# Reading a Nanobody Interface One Replacement at a Time

The surface to be covered is a patch of neighbouring strands with a loop at its edge. Tyrosines Y47 and Y49 and the aliphatic residues L77, I79 and I90 make much of it greasy, while K92 adds positive charge and an exposed backbone next to G93. The loop around L51 and G53 borders this patch. The target is a gliding motility-associated C-terminal domain-containing protein from Bacteroidota.

Target sequence: MIQNETEETEIRQPTFSIPNIFTPNGDNINDFFVIEQIPDIESSHLYIYNLSGRVLYEKMNYKNDWNGNHLPDGVYLYIYKFIYKGNEFIRKGTLTIKRR

The binder is a nanobody, a single antibody domain, numbered sequentially along the chain shown.

Starting nanobody, the first parent sequence: QVQLQESGGGLVQAGGSLTLSCAVSGLTFSNYAFGWFRQAPGKEREFVAAIDPSGDNTYYTDSVKGRFTISRDNAKNTVFLQMNSLKPEDTAVYYCAADLDFRPQLASQEPAYDYWGQGTQVTVSS

Folding the sequences together gives this model.
């Protein structure tokens, strides 16, 4: 089987969901920042920043297991870098932590 | 195949000026923001300047404000860094980088940039 993303077919960024809010209050509902898992993600690197640009959380090969630590409720920024079918892609966005 | 190629580096006396260029190919230039980063010997690479896709908004690290100007020419697919009043502490390899989904709050963050050039050396003698 030949799998070659460099031949004549351009590899496009995959479509998947990254939420902009989660509620890590211990009720087992949205307690973690969950990025939709899709096939062919070879690796990932998640970064969480405050609004001043200071990195607050960093994880290689994110496993959907971050509960926001002890970060206050509020708005944060994320960068999610990932390798998909041999190509690097980046998703960015805001993220609200709300425990109430 | 995306390529970013810096040029214009060299040796210059303190107080002098240089213009760096970054020739960009293999992407839709007008969709990207661009940044300049620099790395001095023995130091981590640091943010210098960024320009959004429209060219209307520019961002600078504090140590270069008033001395450096980032600009872009969409007709030439080229990004520029005009460096005036150069100081020995500006000595570094300068890298250009491209950022597709630009967010101003992340302009200084290396992980936000999709593509990087190979760098050009700037040396400022005292």
């Amino acid at each position: 089987m030949i799998q070659n993303e460099t031949e004549e077919t351009e590899i496009r960024q995959p479509t998947f969901s990254i939420p902009n809010i989660f509620t890590p209050n211990g009720d087992n509902i949205n307690d973690f920042f969950v990025i939709e898992q899709i096939p062919d993600i070879e690796s990932s690197h998640l970064y969480i920043y405050n609004l001043s640009g200071r990195v607050l959380y960093e994880k290689m090969n994110y496993k959907n297991d971050w509960n926001g630590n002890h970060l206050p409720d509020g708005v944060y920024l994320y960068i999610y870098k990932f390798i998909y079918k041999g190509n690097e892609f980046i998703r960015k966005g805001t993220l609200t932590i709300k425990r109430r | 195949q995306v390529q970013l190629q810096e040029s214009g580096g060299g040796l210059v006396q303190a107080g002098g000026s240089l213009t760096l260029s970054c020739a960009v190919s293999g992407l839709t230039f007008s969709n990207y923001a661009f940044g300049w980063f620099r790395q001095a010997p023995g130091k981590e690479r640091e943010f210098v300047a960024a320009i959004d896709p429209s060219g209307d908004n520019t961002y600078y690290t504090d140590s270069v404000k008033g001395r450096f100007t980032i600009s872009r020419d969409n007709a030439k697919n080229t990004v520029f860094l005009q460096m005036n009043s150069l100081k020995p502490e500006d000595t570094a390899v300068y890298y250009c980088a491209a950022d597709l989904d630009f967010r101003p709050q992340l302009a200084s963050q290396e992980p936000a940039y999709d593509y990087w050039g190979q760098g050009t050396q700037v040396t400022v003698s005292s």

In the starting model, the nanobody's third loop, CDR3, does nearly all the work. Binder D99 forms a salt bridge with target K92, and binder D101 and A112 hydrogen-bond to K92 through their backbones. Binder L106 and P111 cover greasy target side chains. Structures and outcomes alike are computed: a model's prediction, not a laboratory assay, decides whether each replacement counts as better or worse.

1. Round 1 combines Q105H and A112K, both in CDR3. The result is a much poorer predicted binder, and the parent sequence stands. In the parent, Q105 lies against target L77, while A112 sits against K92 and bonds to it through its backbone. The variant has no reliably modelled placement, so its new contacts cannot be read. One plausible problem is that K112 brings a second positive charge close to K92, but the pair does not show which replacement does the harm.

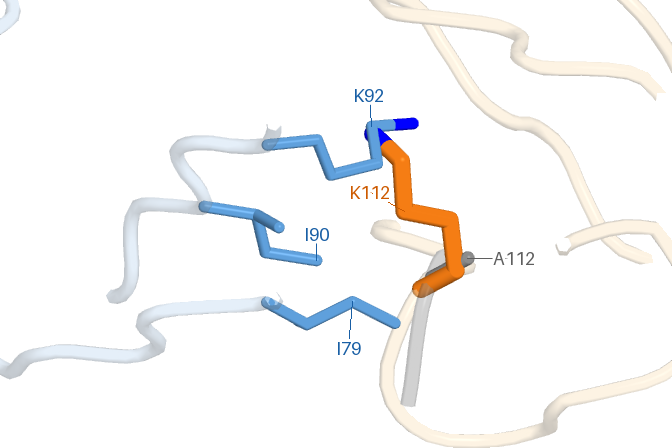
Close-up of A112K laid onto the earlier design's pose, with the old side chain gray, the new one orange and target residues I79, I90 and K92 blue. The close-ups each come from a single predicted structure, whose polar contacts are dashed; a bond that most other predictions lack is treated as absent in the text.

2. Round 2 combines Q109D and D114Y. By the model, this variant is far less likely to bind, and it is not carried forward. The parent's Q109 rests on target Y49, and its side chain hydrogen-bonds to the backbone of G53; D114 only grazes I90. The variant's pose is too uncertain to show what replaces these contacts. Aspartate is shorter than glutamine, so D109 may reach Y49 and G53 less well, although D114Y could also contribute.

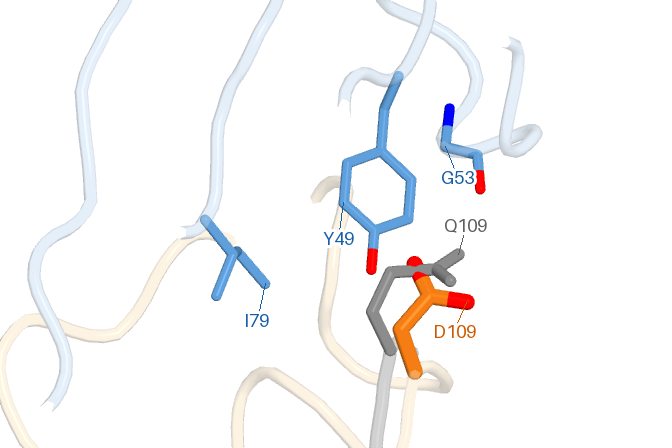
Close-up of Q109D beside target residues Y49, G53 and I79.

3. Round 3 pairs N57S, in CDR2, with Q109R, in CDR3. The variant is a better predicted binder, so S57 and R109 enter the parent sequence. Neither N57 nor S57 holds a steady contact with the target. R109 keeps the contact with target Y49 but loses the side-chain bond to G53; nearby, Q105 now also reaches L51. Arginine's long, flat-ended side chain may suit the tyrosine's aromatic face, an inference that leaves the share of N57S unsettled.

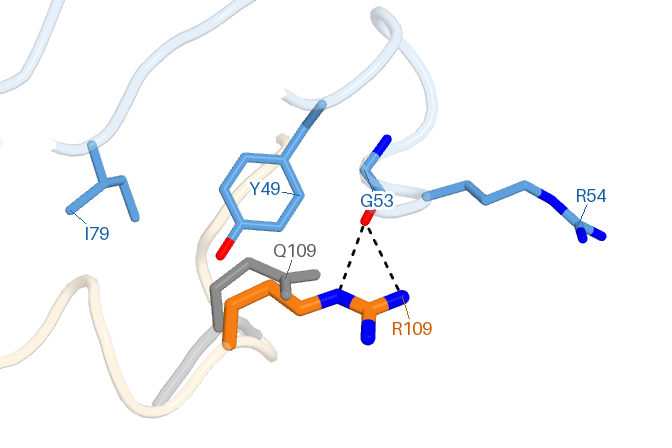
Close-up of Q109R beside target residues Y49, G53, R54 and I79.

4. Round 4 makes one replacement, R103G. Predicted affinity is much lower, and R103 stays. In the parent, this CDR3 arginine lies over target K92 and G93. Glycine has no side chain with which to cover them, and it also tends to make a loop more flexible; either could explain the loss. The variant's placement is not dependable enough to check, but with only one change made, the drop belongs to position 103.

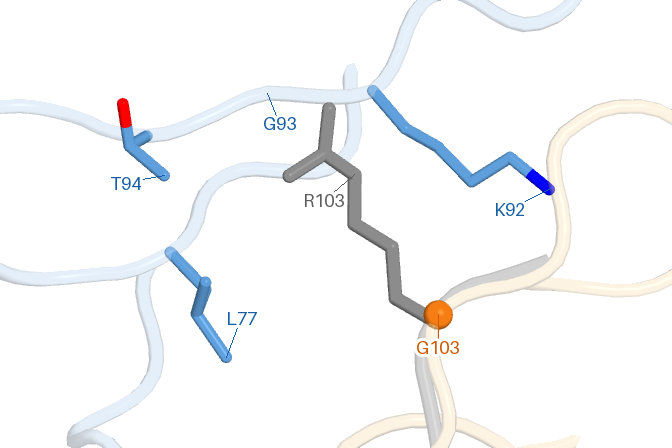
Close-up of R103G beside target residues L77, K92, G93 and T94.

5. Round 5 introduces L106M and Y113I together. This is a far poorer predicted binder, and the parent sequence is unchanged. Binder L106 nestles among target Y49, L77 and I79, whereas Y113 makes only slight contact with I90. Methionine is still greasy but more flexible and differently shaped, so it may fill the space among those three residues less neatly. With no trustworthy pose and two changes at once, that remains a suggestion.

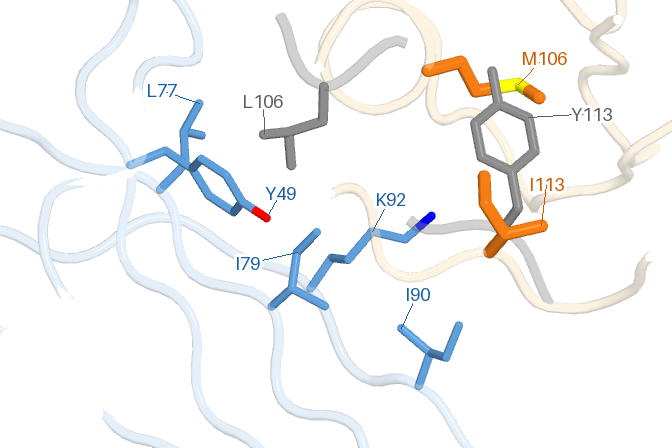
Close-up of L106M and Y113I laid onto the earlier design's pose, beside target residues Y49, L77, I79, I90 and K92.

6. Round 6 joins D101T to R103Q. The variant is less likely to bind, by the model, and is set aside. T101 keeps the backbone hydrogen bond to target K92 but loses the side-chain contact D101 had there. Q103 makes only light contact with L77, K92 and G93, where R103 covered K92 and G93 more firmly. The smaller reach of glutamine is a reasonable explanation, though the loss of D101's negative charge near K92 may matter too.

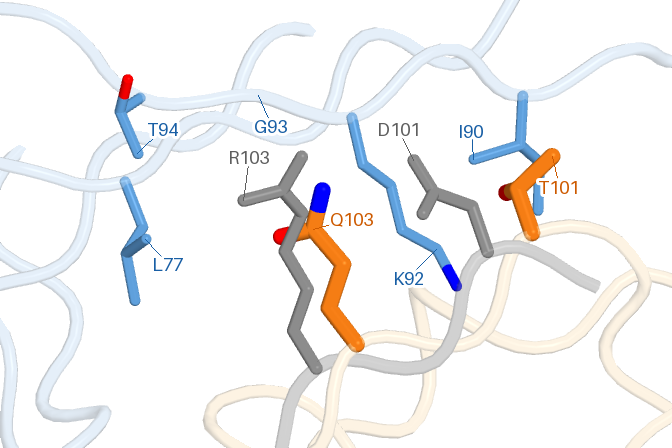
Close-up of R103Q and D101T beside target residues L77, I90, K92, G93 and T94.

7. Round 7 brings in R103K and A112V. Predicted affinity falls steeply, and neither replacement is kept. Before the change, R103 lies over target K92 and G93, and A112 hydrogen-bonds to K92 through its backbone. No reliable pose shows what K103 and V112 do instead. Valine is bulkier than alanine and may crowd a tight spot, while lysine lacks arginine's flat end group; the round cannot separate these possibilities.

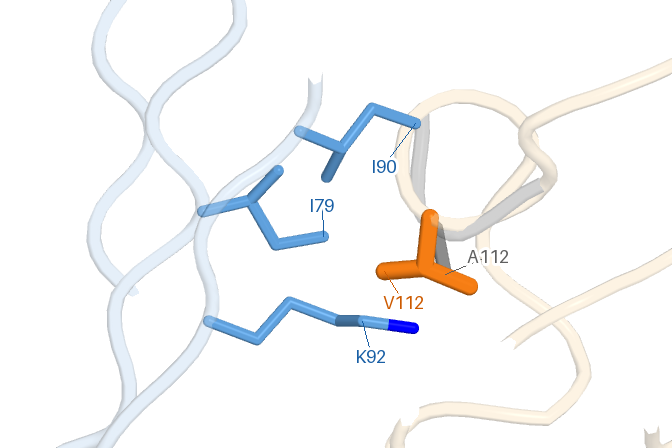
Close-up of A112V laid onto the earlier design's pose, beside target residues I79, I90 and K92.

8. Round 8 tests R103Y alone. It is a much better predicted binder, and Y103 joins S57 and R109 in the parent sequence. The tyrosine still covers target K92 and G93, and it adds contact with L77. Its broad aromatic ring probably suits this mixed surface, where a greasy side chain lies beside a lysine and a glycine. Because nothing else changes, the gain can be assigned to this replacement.

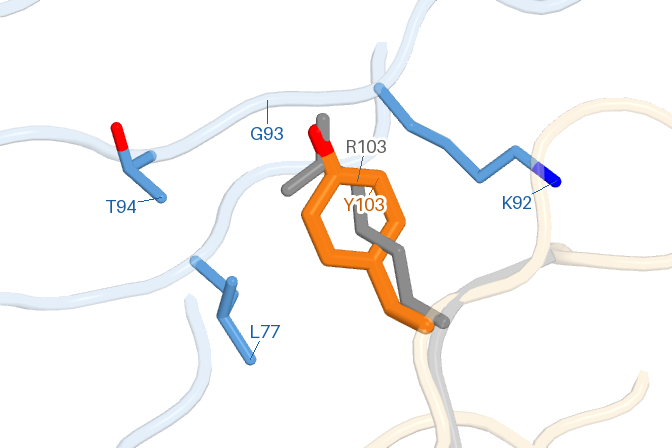
Close-up of R103Y beside target residues L77, K92, G93 and T94.

9. Round 9 makes the single replacement Y103K. By the model, binding becomes far less likely, and Y103 remains. The tyrosine touches target L77, K92 and G93; the lysine keeps only K92. It gives up the aromatic surface and sets one positive charge beside another, which probably explains the large loss.

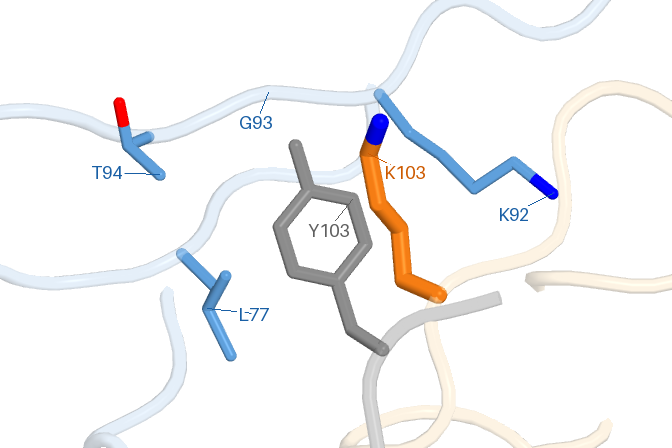
Close-up of Y103K beside target residues L77, K92, G93 and T94.

10. Round 10 changes L106I and Y113L. The outcome is a much poorer predicted binder, so the parent keeps L106 and Y113. L106 sits against target Y49, L77 and I79, while Y113 has only marginal contact with I90. Isoleucine is as greasy as leucine but branches closer to the backbone, so shape, rather than polarity, may be the difficulty. The pose is unreliable, and Y113L could share the blame.

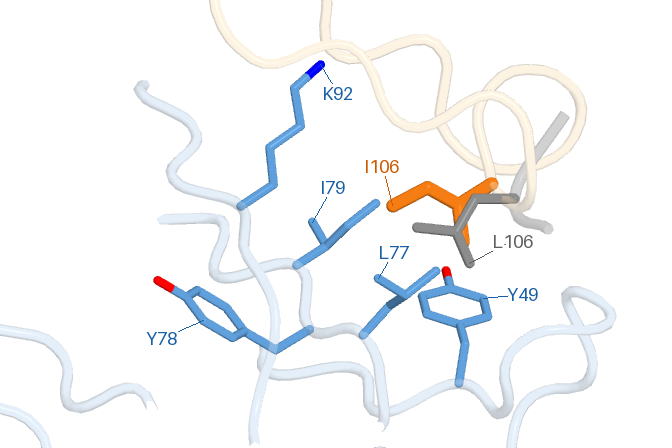
Close-up of L106I beside target residues Y49, L77, Y78, I79 and K92.

11. Round 11 couples Q105P with P111N. Predicted affinity is far lower, and both replacements are dropped. Here the model does show the contacts: P105 keeps target L77 but loses L51, and N111 keeps Y47 but loses I79. Polar asparagine is probably a weak match for greasy I79, while proline may restrict the loop at 105. The separate costs are unknown.

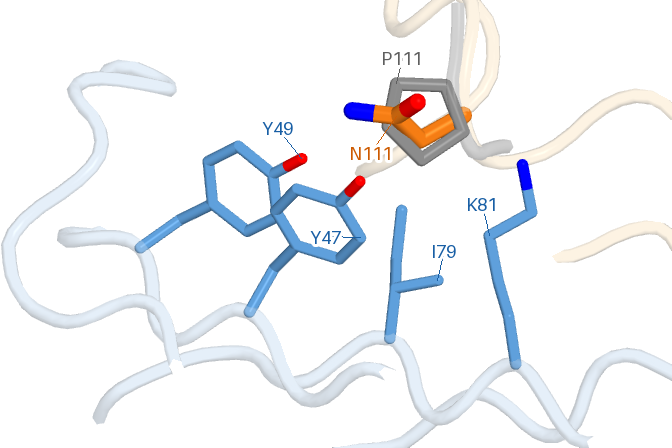
Close-up of P111N beside target residues Y47, Y49, I79 and K81.

12. Round 12 combines L100R and P111E. The variant is more likely to bind, by the model, and R100 and E111 are carried forward. L100 had only a faint contact with target K92, and R100 has no steady one. E111 keeps Y47 and I79, adds Y49, and forms a hydrogen bond with Y49. That added contact and bond offer a plausible reason for the gain, though L100R may also contribute.

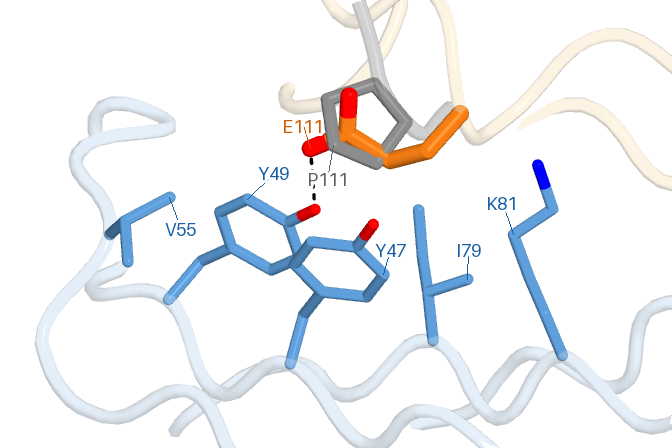
Close-up of P111E beside target residues Y47, Y49, V55, I79 and K81.

13. Round 13 unites Y103F and A112I. This is a much poorer predicted binder, and the parent sequence holds. F103 still covers target K92 and G93 but loses L77. I112 gains contact with I79 and keeps its backbone bond to K92. Elsewhere, D101 loses its backbone bond to K92, while R100 gains one. The contacts are partly lost and partly replaced, so they do not fully explain so large a drop; bulk at 112 is one possible cause.

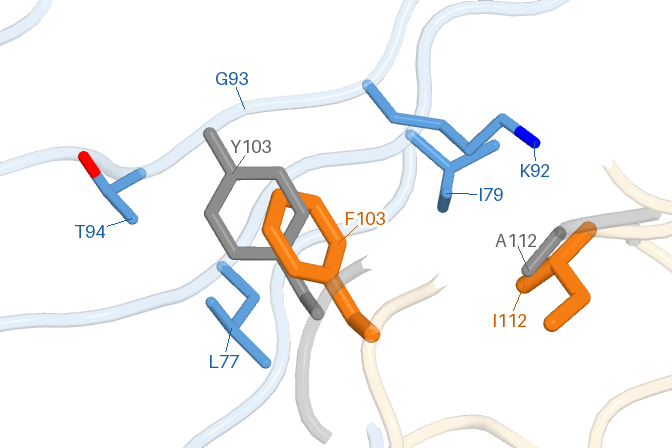
Close-up of Y103F and A112I beside target residues L77, I79, K92, G93 and T94.

14. Round 14 pairs R109Q with Y115L. Predicted affinity is lower, and R109 and Y115 stay. Q109 still lies against target Y49 and regains a side-chain hydrogen bond to the backbone of G53, yet E111 loses its packing against Y49. Position 115 has no steady target contact either way. The extra bond evidently does not compensate in the model, perhaps because arginine's larger side chain suits Y49 better.

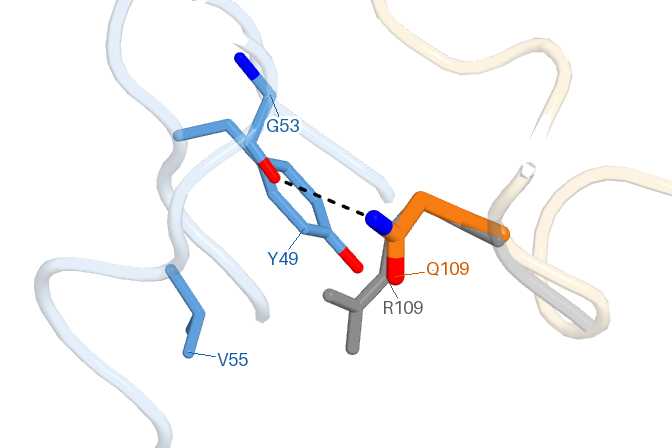
Close-up of R109Q beside target residues Y49, G53 and V55.

15. Round 15 introduces F102M and A112L. The model makes binding far less likely, and the parent is retained. F102 only brushes target K92, while A112 makes its backbone hydrogen bond there. The variant has no dependable pose. Leucine's added bulk at 112 may disturb the close approach, but the loss of F102's aromatic ring cannot be excluded.

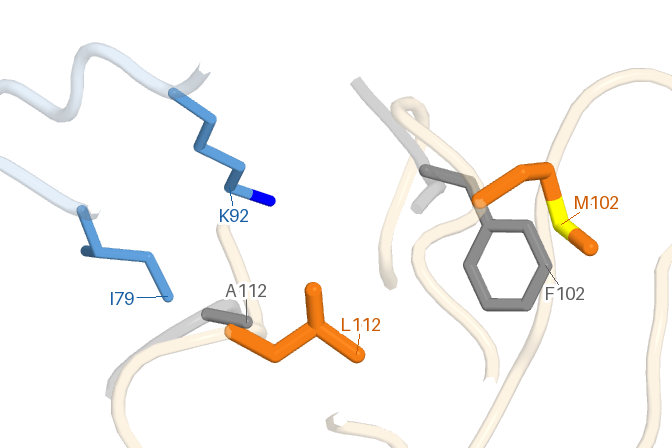
Close-up of A112L and F102M beside target residues I79 and K92.

16. Round 16 combines D101Q and R109L. It is a poorer predicted binder and is not adopted. Q101 keeps the backbone bond to target K92 and adds side-chain contact, and L109 still touches Y49. However, E111 loses both its hydrogen bond and its packing with Y49. New contacts between binder Y32 and R100 and target E10, including a salt bridge from R100, do not rescue the prediction. Losing the charges at 101 and 109 may matter, but their effects are not separated.

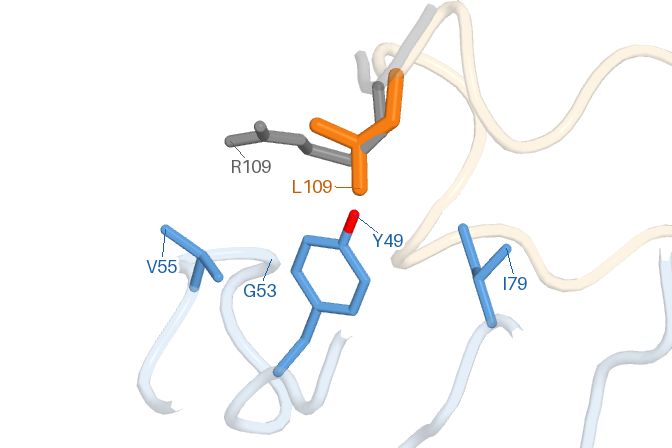
Close-up of R109L beside target residues Y49, G53, V55 and I79.

The overall best is the parent sequence established in round 12, carrying N57S, L100R, R103Y, Q109R and P111E. It is a far better predicted binder than the starting nanobody.

Final nanobody: QVQLQESGGGLVQAGGSLTLSCAVSGLTFSNYAFGWFRQAPGKEREFVAAIDPSGDSTYYTDSVKGRFTISRDNAKNTVFLQMNSLKPEDTAVYYCAADRDFYPQLASREEAYDYWGQGTQVTVSS

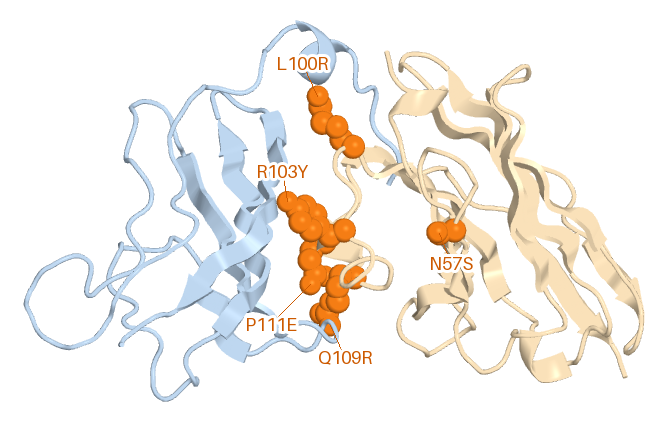
The whole final complex, with the target pale blue, the binder pale orange and the side chains that differ from the start shown as orange spheres.

What does this target want from a binder? The predictions favor a CDR3 that pairs greasy and aromatic contacts with well-placed polar ones. Position 103 gives the clearest lesson: tyrosine, spread over target L77, K92 and G93, is preferred to arginine, and glycine or lysine alone is strongly disfavored. Phenylalanine was tried only alongside A112I, so the value of the tyrosine's hydroxyl is unresolved.

At 109, a long side chain that covers Y49 is favored, with arginine ahead of glutamine, leucine and aspartate, although every comparison included another change. At 111, glutamate appears to suit Y47, Y49 and I79, while asparagine fared badly in company with Q105P. Leucine at 106 fits among Y49, L77 and I79; methionine and isoleucine both accompanied large losses, but always with a change at 113.

Around K92, the predictions favor keeping acidic D99, which was never varied, and D101, whose replacements came only in pairs. Alanine at 112 also looks worth keeping: lysine, valine, isoleucine and leucine there all coincided with large losses, never in isolation. The choices to avoid are therefore added lysines facing K92, a missing side chain at 103 and, more tentatively, extra bulk at 112.